# Designing a minibinder for a SnoaL-like protein

The target is a SnoaL-like domain-containing protein from Rhodococcus.

Target sequence: MTSPTAAAAKNAETIRAFADGQNNIDRQAIEALLTEDATFYPGARDALFEGREAFLDALLGWLNNHEDGRFKILTEIYTDDEAVNEWRFVAKTKDGADVDTHGIDYFKLRDGKILSKSSFRKV

Starting binder: MIILKIKGDFDKDEFIEIILKFRKKNPLPIYINPQKNETNIFAKKKYKKTLKKLKKELEKNGYDVEMKEL

Predicted structure:
């Protein structure tokens, strides 16, 4: 494997900080990593949240609907303008049911910030 | 990871039905997020041959499909 480009290295920093922000439910940390026009595709058919504020509201709302939620990153790929995280999410629902799911986040980046995040569930 | 990028806006129920029918005969763990204008399917590299068959099947059904390896 060759050394990553400066762009890919910056994108890796951004996505790793994003993952940490999710696990800490840290709105301000996540907000700093998004472009103003960032778009979130949460995985439901044709669902999307356009703009940084809608992105944050949707993501944090989903995270806060769980107890003890934690993403574990299994695979990560970084390029000059794209990133992929394969993840396992373990949590409990508010009703105490166990959640243990497997998925992929696909990111498009612009100037080291997240332009879009698309979430995919394993089928 | 390998991505199939399916461009365009199409009937998602019809699309999913094709995927499900294909998977009955061709086991293929995938990750999917149907989107307006670009729908992506992710699979592990070890399923590349099977994913190529899926691409061909989708193209036979009129979908515009690009395969990209990350």
């Amino acid at each position: 494997m060759t050394s990553p480009t400066a762009a890919a290295a910056k994108n890796a920093e951004t996505i790793r900080a994003f993952a940490d922000g999710q696990n800490n439910i840290d709105r301000q940390a996540i907000e700093a990593l998004l472009t103003e026009d960032a778009t979130f595709y949460p995985g439901a058919r044709d669902a999307l949240f356009e703009g940084r504020e809608a992105f944050l509201d949707a993501l944090l709302g989903w995270l806060n609907n769980h107890e003890d939620g934690r993403f574990k990153i299994l695979t990560e790929i970084y390029t000059d303008d794209e990133a992929v995280n394969e993840w396992r999410f373990v949590a409990k629902t508010k009703d105490g049911a166990d959640v243990d799911t497997h998925g992929i986040d696909y990111f498009k980046l612009r100037d080291g910030k997240i332009l879009s995040k698309s979430s995919f569930r394993k089928v | 990871m390998i991505i199939l990028k399916i461009k365009g806006d199409f009937d998602k129920d019809e699309f999913i039905e094709i995927i499900l029918k294909f998977r009955k005969k061709n086991p293929l763990p995938i990750y999917i997020n149907p989107q307006k204008n670009e729908t992506n399917i992710f699979a592990k590299k070890k399923y590349k041959k099977t994913l190529k068959k899926l691409k061909k099947e989708l193209e036979k059904n009129g979908y515009d499909v690009e395969m990209k390896e990350l």

All structures and outcomes below come from a structural model and remain predictions, untested by experiment.

## Design 1: Q to I at position 35, N to V at position 40

The starting binder is the first template. Its Q35, in strand 2, rests against target Y41, and N40, in strand 3, against target F120.

Predicted binding is essentially unchanged, and the template stays. Both replacements keep the same partners. Binder I32 gains a backbone hydrogen bond with target R121, while K5 and E38 lose salt bridges, so gains and losses may cancel.

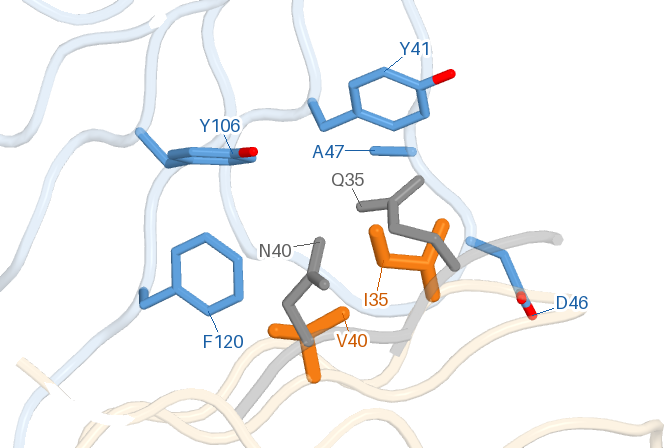
Q to I at 35 and N to V at 40 near target Y41 and F120, with old side chains gray, new ones orange and target residues blue. Each close-up shows one of several predicted models, with close polar atoms joined by dashes; the text goes by what most predictions agree on, which may be fewer bonds.

## Design 2: D to K at position 13, Y to T at 31, F to E at 42

Binder D13, in helix 1, forms a salt bridge with target R45. Y31, in strand 2, hydrogen-bonds to target E86 and lies across H102 to I104 and F120 to K122. F42, in strand 3, meets target V84, I104, Y106 and F120.

The modelled interface deteriorates, with no reliable placement of the binder, and the changes are dropped. Lysine could repel R45, threonine covers less surface, and glutamate brings charge to a hydrophobic patch. Any of these could be responsible.

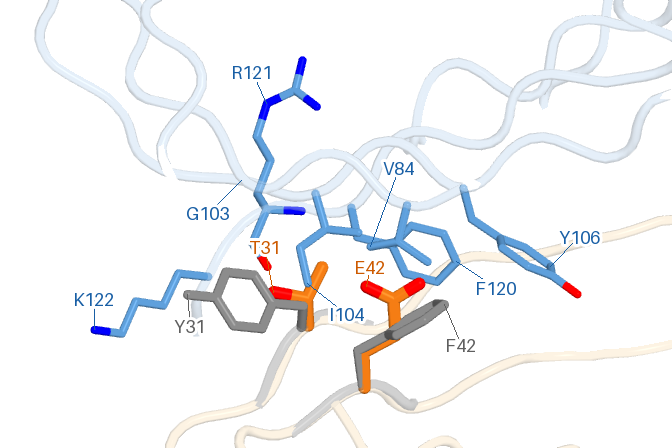
Y to T at 31 and F to E at 42, overlaid on the template's pose near target I104, Y106 and F120.

## Design 3: N to H at position 33, N to M at 40, K to R at 68

Binder N33, in strand 2, touches target G43 and F120 and hydrogen-bonds to the S119 backbone. N40 touches target F120, and K68, in strand 4, pairs with target E82.

Predicted affinity increases greatly, making this the template. H33 hydrogen-bonds to the target backbone at G43 and A44, M40 reaches Y106 as well as F120, and R68 keeps the salt bridge. The larger side chains probably fill the interface better, though their contributions cannot be separated.

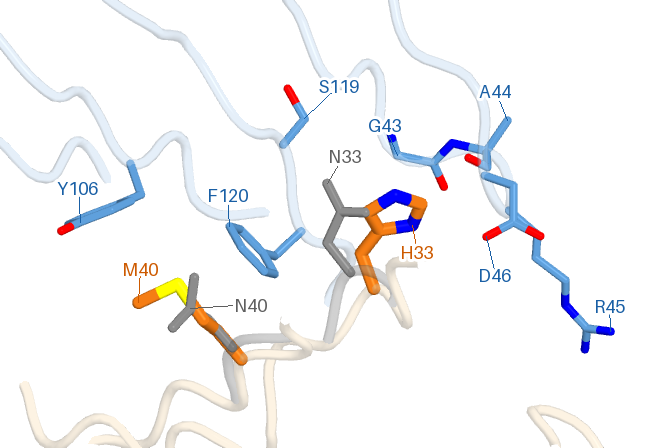
N to H at 33 and N to M at 40 near target G43, A44, Y106 and F120.

## Design 4: F to M at position 42

In this template, binder F42 contacts target I104, Y106 and F120.

Predicted binding is stronger, and M42 is carried forward. It keeps those partners and adds V84, suggesting that a flexible chain fits this hydrophobic patch better than a rigid ring. Binder H33 also shifts from target G43 toward Y41, S118 and the S119 backbone.

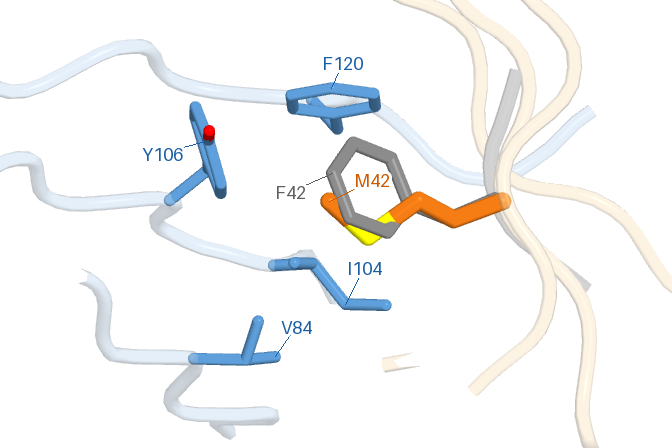
F to M at 42 among target V84, I104, Y106 and F120.

## Design 5: I to T at position 32, M to F at 42, R to A at 68

Binder I32, in strand 2, shares a backbone hydrogen bond with target R121 and touches V123. M42 occupies the hydrophobic patch, and R68 bonds to target E82 and Y106.

Predicted affinity decreases, so the template stands. T32 keeps the backbone bond but loses V123, F42 loses V84, and A68 has no lasting contact. Restoring phenylalanine probably costs something, as design 4 suggests, and the other losses may add to it.

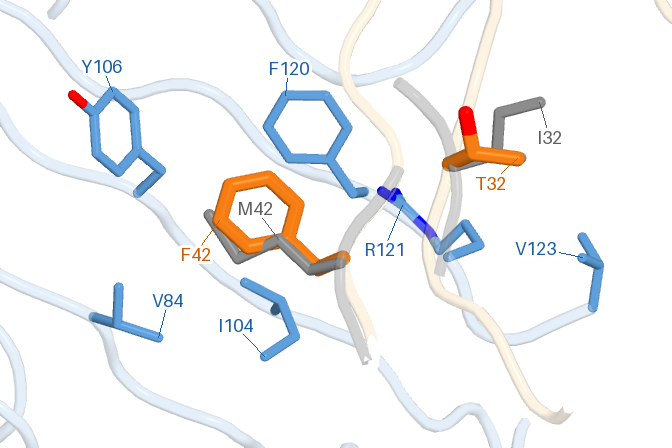
M to F at 42 and I to T at 32 near target V84, F120, R121 and V123.

## Design 6: Q to E at position 35, R to V at 68

Binder Q35 only grazes target Y41, A44, D46 and A47, while R68 engages target E82 and Y106.

The modelled interface deteriorates, and neither change is kept. E35 rests against Y41, but V68 loses both partners. The missing salt bridge is a plausible cause, as is the new negative charge near target D46.

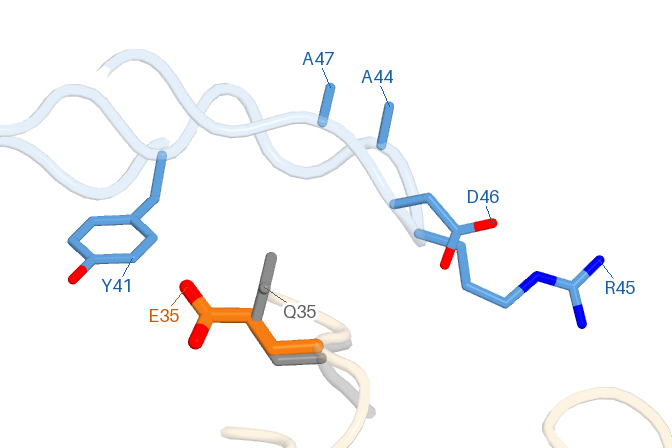
Q to E at 35 near target Y41, D46 and A47.

## Design 7: Y to F at position 31, L to Y at 70

Binder Y31 lies across target G103, I104 and F120 to K122, and hydrogen-bonds to E86. L70, ending strand 4, touches target E82.

Predicted binding is much weaker, and the pair is discarded. F31 loses the hydrogen bond but adds H102, while Y70 adds I77 and a hydrogen bond to E82. These contacts do not readily explain so large a drop.

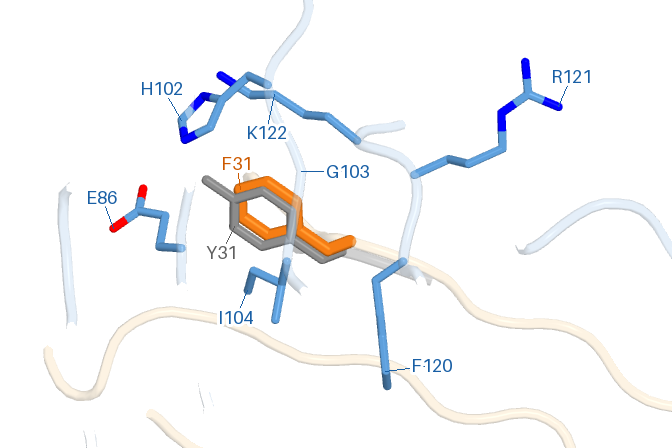
Y to F at 31 near target E86, H102, I104 and F120.

## Design 8: P to E at position 34

Binder P34, in strand 2, only brushes the target loop from G43 to D46.

The modelled interface improves, and this becomes the template. E34 forms salt bridges with target R45 and R121 and a backbone hydrogen bond with D46. Neighbouring binder Q35 now engages target D46 and A47. Glutamate likely helps both by complementing the arginines and by supplying the backbone NH that proline lacks.

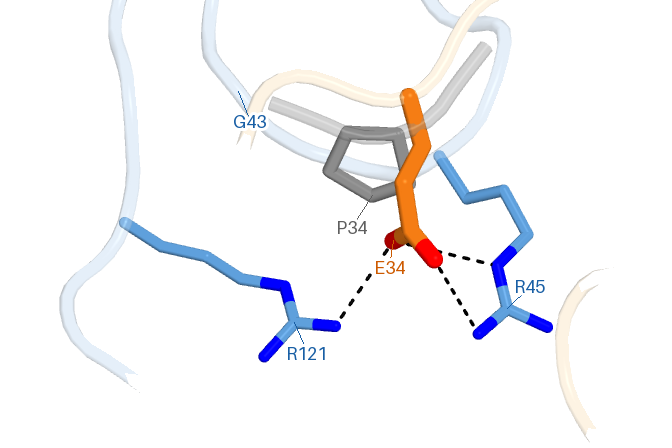
P to E at 34 near target R45 and R121.

## Design 9: H to L at position 33, L to N at 70

Binder H33 contacts target Y41, S118 and F120 and hydrogen-bonds to the S119 backbone. L70 touches target E82 and Y106.

Predicted affinity decreases sharply, and the template is retained. L33 keeps Y41 and F120, but its side chain cannot hydrogen-bond, and N70 hardly reaches its neighbours. Binder M40 and M42 also lose some packing. Either change could underlie the decline.

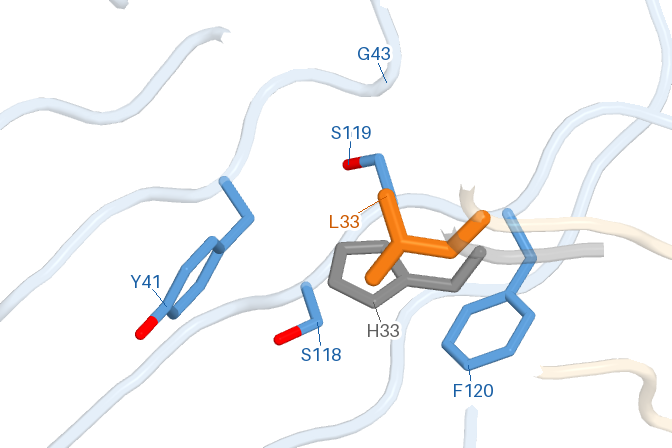
H to L at 33 near target Y41, S118, S119 and F120.

## Design 10: I to Y at position 30, K to A at 44

Both binder residues sit in loops. I30 meets target V123 through packing and a backbone hydrogen bond, and K44 forms a salt bridge with target E86.

The modelled interface deteriorates markedly, so both changes are dropped. Y30 preserves the V123 contacts, but A44 loses the salt bridge, and binder R23 and Q35 lose hydrogen bonds to the target backbone. The lost charge pair may matter, and the bulky tyrosine may disturb the fit.

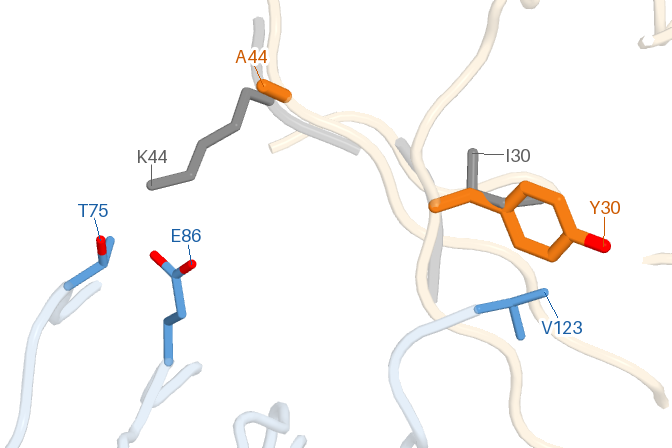
I to Y at 30 and K to A at 44 with target T75, E86 and V123.

## Design 11: D to T at position 13, Q to K at 35, M to P at 42

Binder D13 pairs with target R45. Q35 touches target Y41 and D46 and hydrogen-bonds to the A47 backbone, while M42 fills the hydrophobic patch.

Predicted binding is far weaker, with no dependable docking arrangement, and the template stays. Proline probably distorts strand 3, and threonine cannot form the salt bridge, but no change is tested alone.

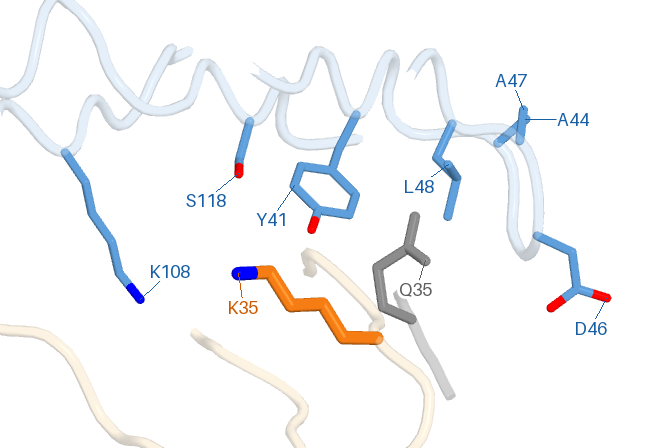
Q to K at 35 near target Y41, D46 and A47.

## Design 12: I to L at position 30, Y to F at 31

Binder I30 lies against target V123. Y31 covers target G103, I104 and F120 to K122, but in this template has no hydrogen bond to E86.

Predicted affinity increases, and both changes enter the template. L30 keeps the backbone bond to V123, and F31 adds H102. The ring appears to matter more here than the hydroxyl. This casts suspicion on Y70 in design 7, although the templates differ and L30 may supply the present gain.

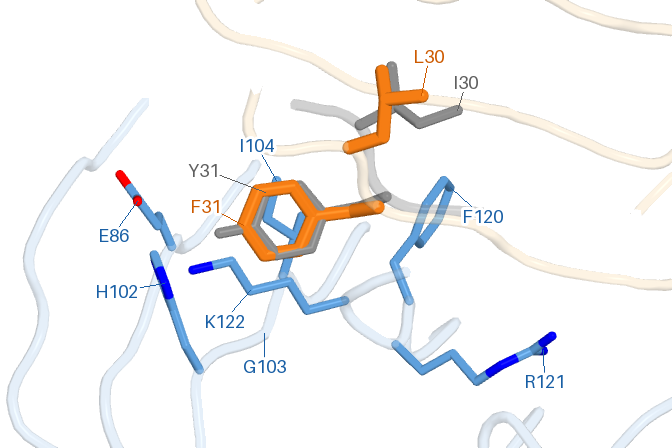
Y to F at 31 and I to L at 30 near target H102, I104 and F120 to K122.

## Design 13: D to H at position 13, Q to M at 35, R to E at 68

Binder D13 and R68 form salt bridges with target R45 and E82, respectively. Q35 contacts target Y41, D46 and A47.

The modelled interface deteriorates severely, and nothing is kept. H13 and E68 make no lasting contacts, and M35 retains only Y41. Losing two salt bridges probably contributes, and E68 may also repel E82.

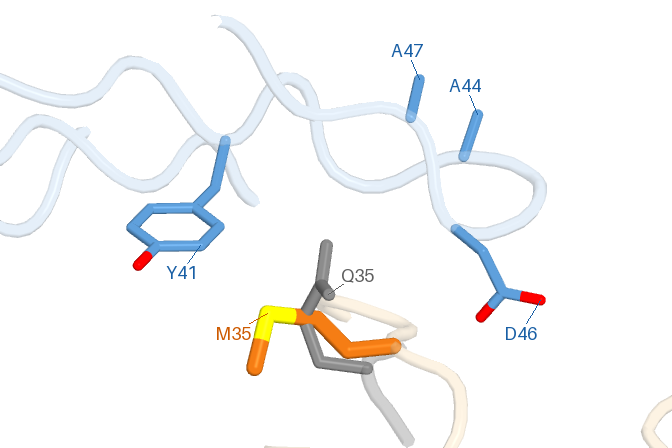
Q to M at 35 near target Y41, D46 and A47.

## Design 14: F to L at position 15, P to V at 29, L to I at 70

Binder F15, in helix 1, has no persistent target contact. Loop residue P29 skims target K122, and L70 now touches target I77.

Predicted binding is stronger, giving a new template. I70 settles against T79, E82 and V84, while L15 and V29 gain no partners. Isoleucine may fit this surface better, but the other changes could act through the binder's fold.

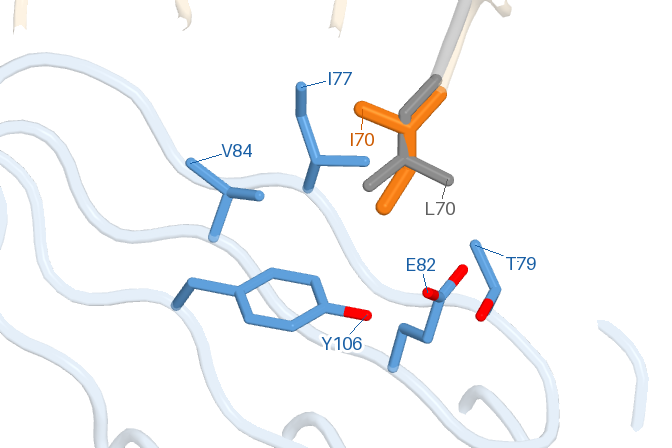
L to I at 70 near target I77, T79, E82 and V84.

## Design 15: M to D at position 42

Binder M42 sits among target V84, I104, Y106 and F120.

Predicted affinity decreases steeply, the binder cannot be placed with confidence, and M42 stays. A short, charged side chain is probably costly to bury in this hydrophobic patch, consistent with the glutamate in design 2.

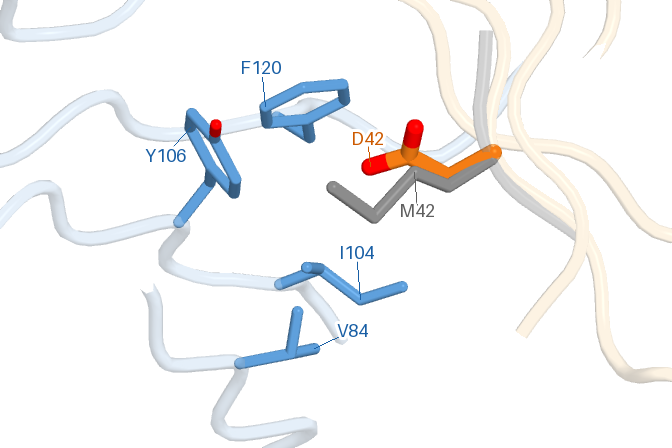
M to D at 42, overlaid on the template's pose among target V84, I104, Y106 and F120.

## Design 16: R to S at position 23, E to D at 34

Binder R23, in helix 1, hydrogen-bonds to the target V123 backbone. E34 bridges target R45 and R121 and bonds to the D46 backbone.

Predicted binding is weaker, so the template holds. S23 loses its contact, D34 keeps only the R121 salt bridge, and the backbone bonds to D46 and A47 disappear. Both replacements may simply be too short.

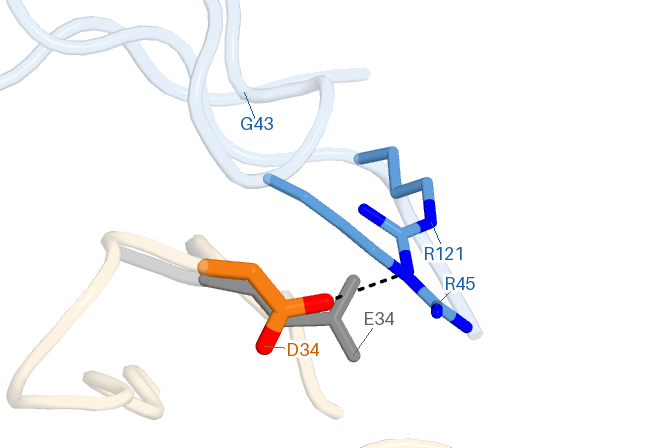
E to D at 34 near target R45 and R121.

## Design 17: M to Y at position 1

Binder M1, opening strand 1, contacts target T75, I77 and I104.

The modelled interface deteriorates, and M1 is retained. Y1 adds V84 and a hydrogen bond to E86, while binder M40 loses target Y106. The ring may disturb nearby packing, though the contacts give no clear explanation.

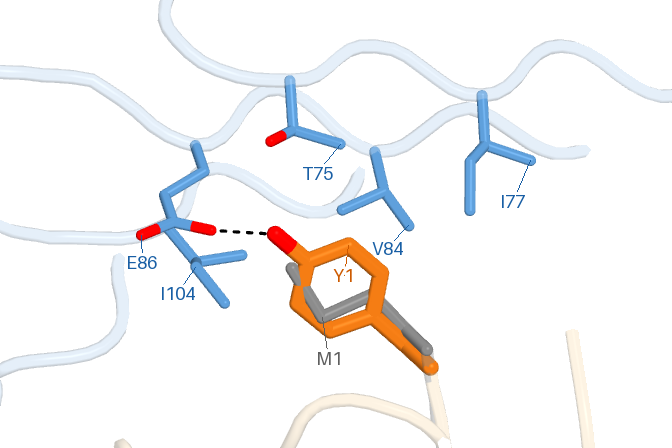
M to Y at 1 near target T75, I77, V84, E86 and I104.

## What the predictions favor

The best binder is design 14, which accumulates the changes from designs 3, 4, 8, 12 and 14. Its predicted binding is much stronger than at the start, and its interface is modelled with confidence.

Final binder: MIILKIKGDFDKDELIEIILKFRKKNPLVLFIHEQKNETMIMAKKKYKKTLKKLKKELEKNGYDVEMREI

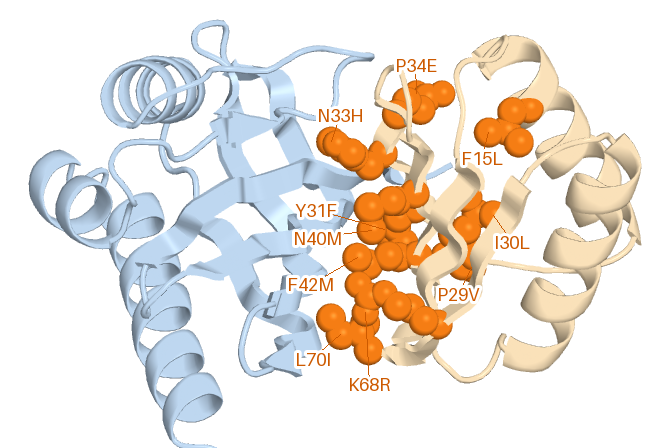
The final complex, with the target pale blue, the binder pale orange and side chains that differ from the start as orange spheres.

The predictions favor hydrophobic coverage of target V84, I104, Y106 and F120. Methionine at binder position 42 has the most direct support, alongside M40, an aromatic ring at 31 and methionine rather than tyrosine at 1. Binder L30, I32 and E34 add backbone hydrogen bonds to target V123, R121 and D46, while the polar H33 and Q35 bond to the target backbone at S119 and A47.

Around this core, the model favors complementary charges. The clearest case is glutamate at binder position 34, reaching target R45 and R121. Binder D13, K44 and R68, paired with target R45, E86 and E82, also appear worth keeping, as does isoleucine at 70, though these were only varied alongside other changes.

The predictions argue against an acidic residue or proline at 42, proline at 34, and shortening or reversing the charged side chains. They also caution against adding bulk merely to gain contacts, since both designs with tyrosine at an end of the binder have weaker predicted binding.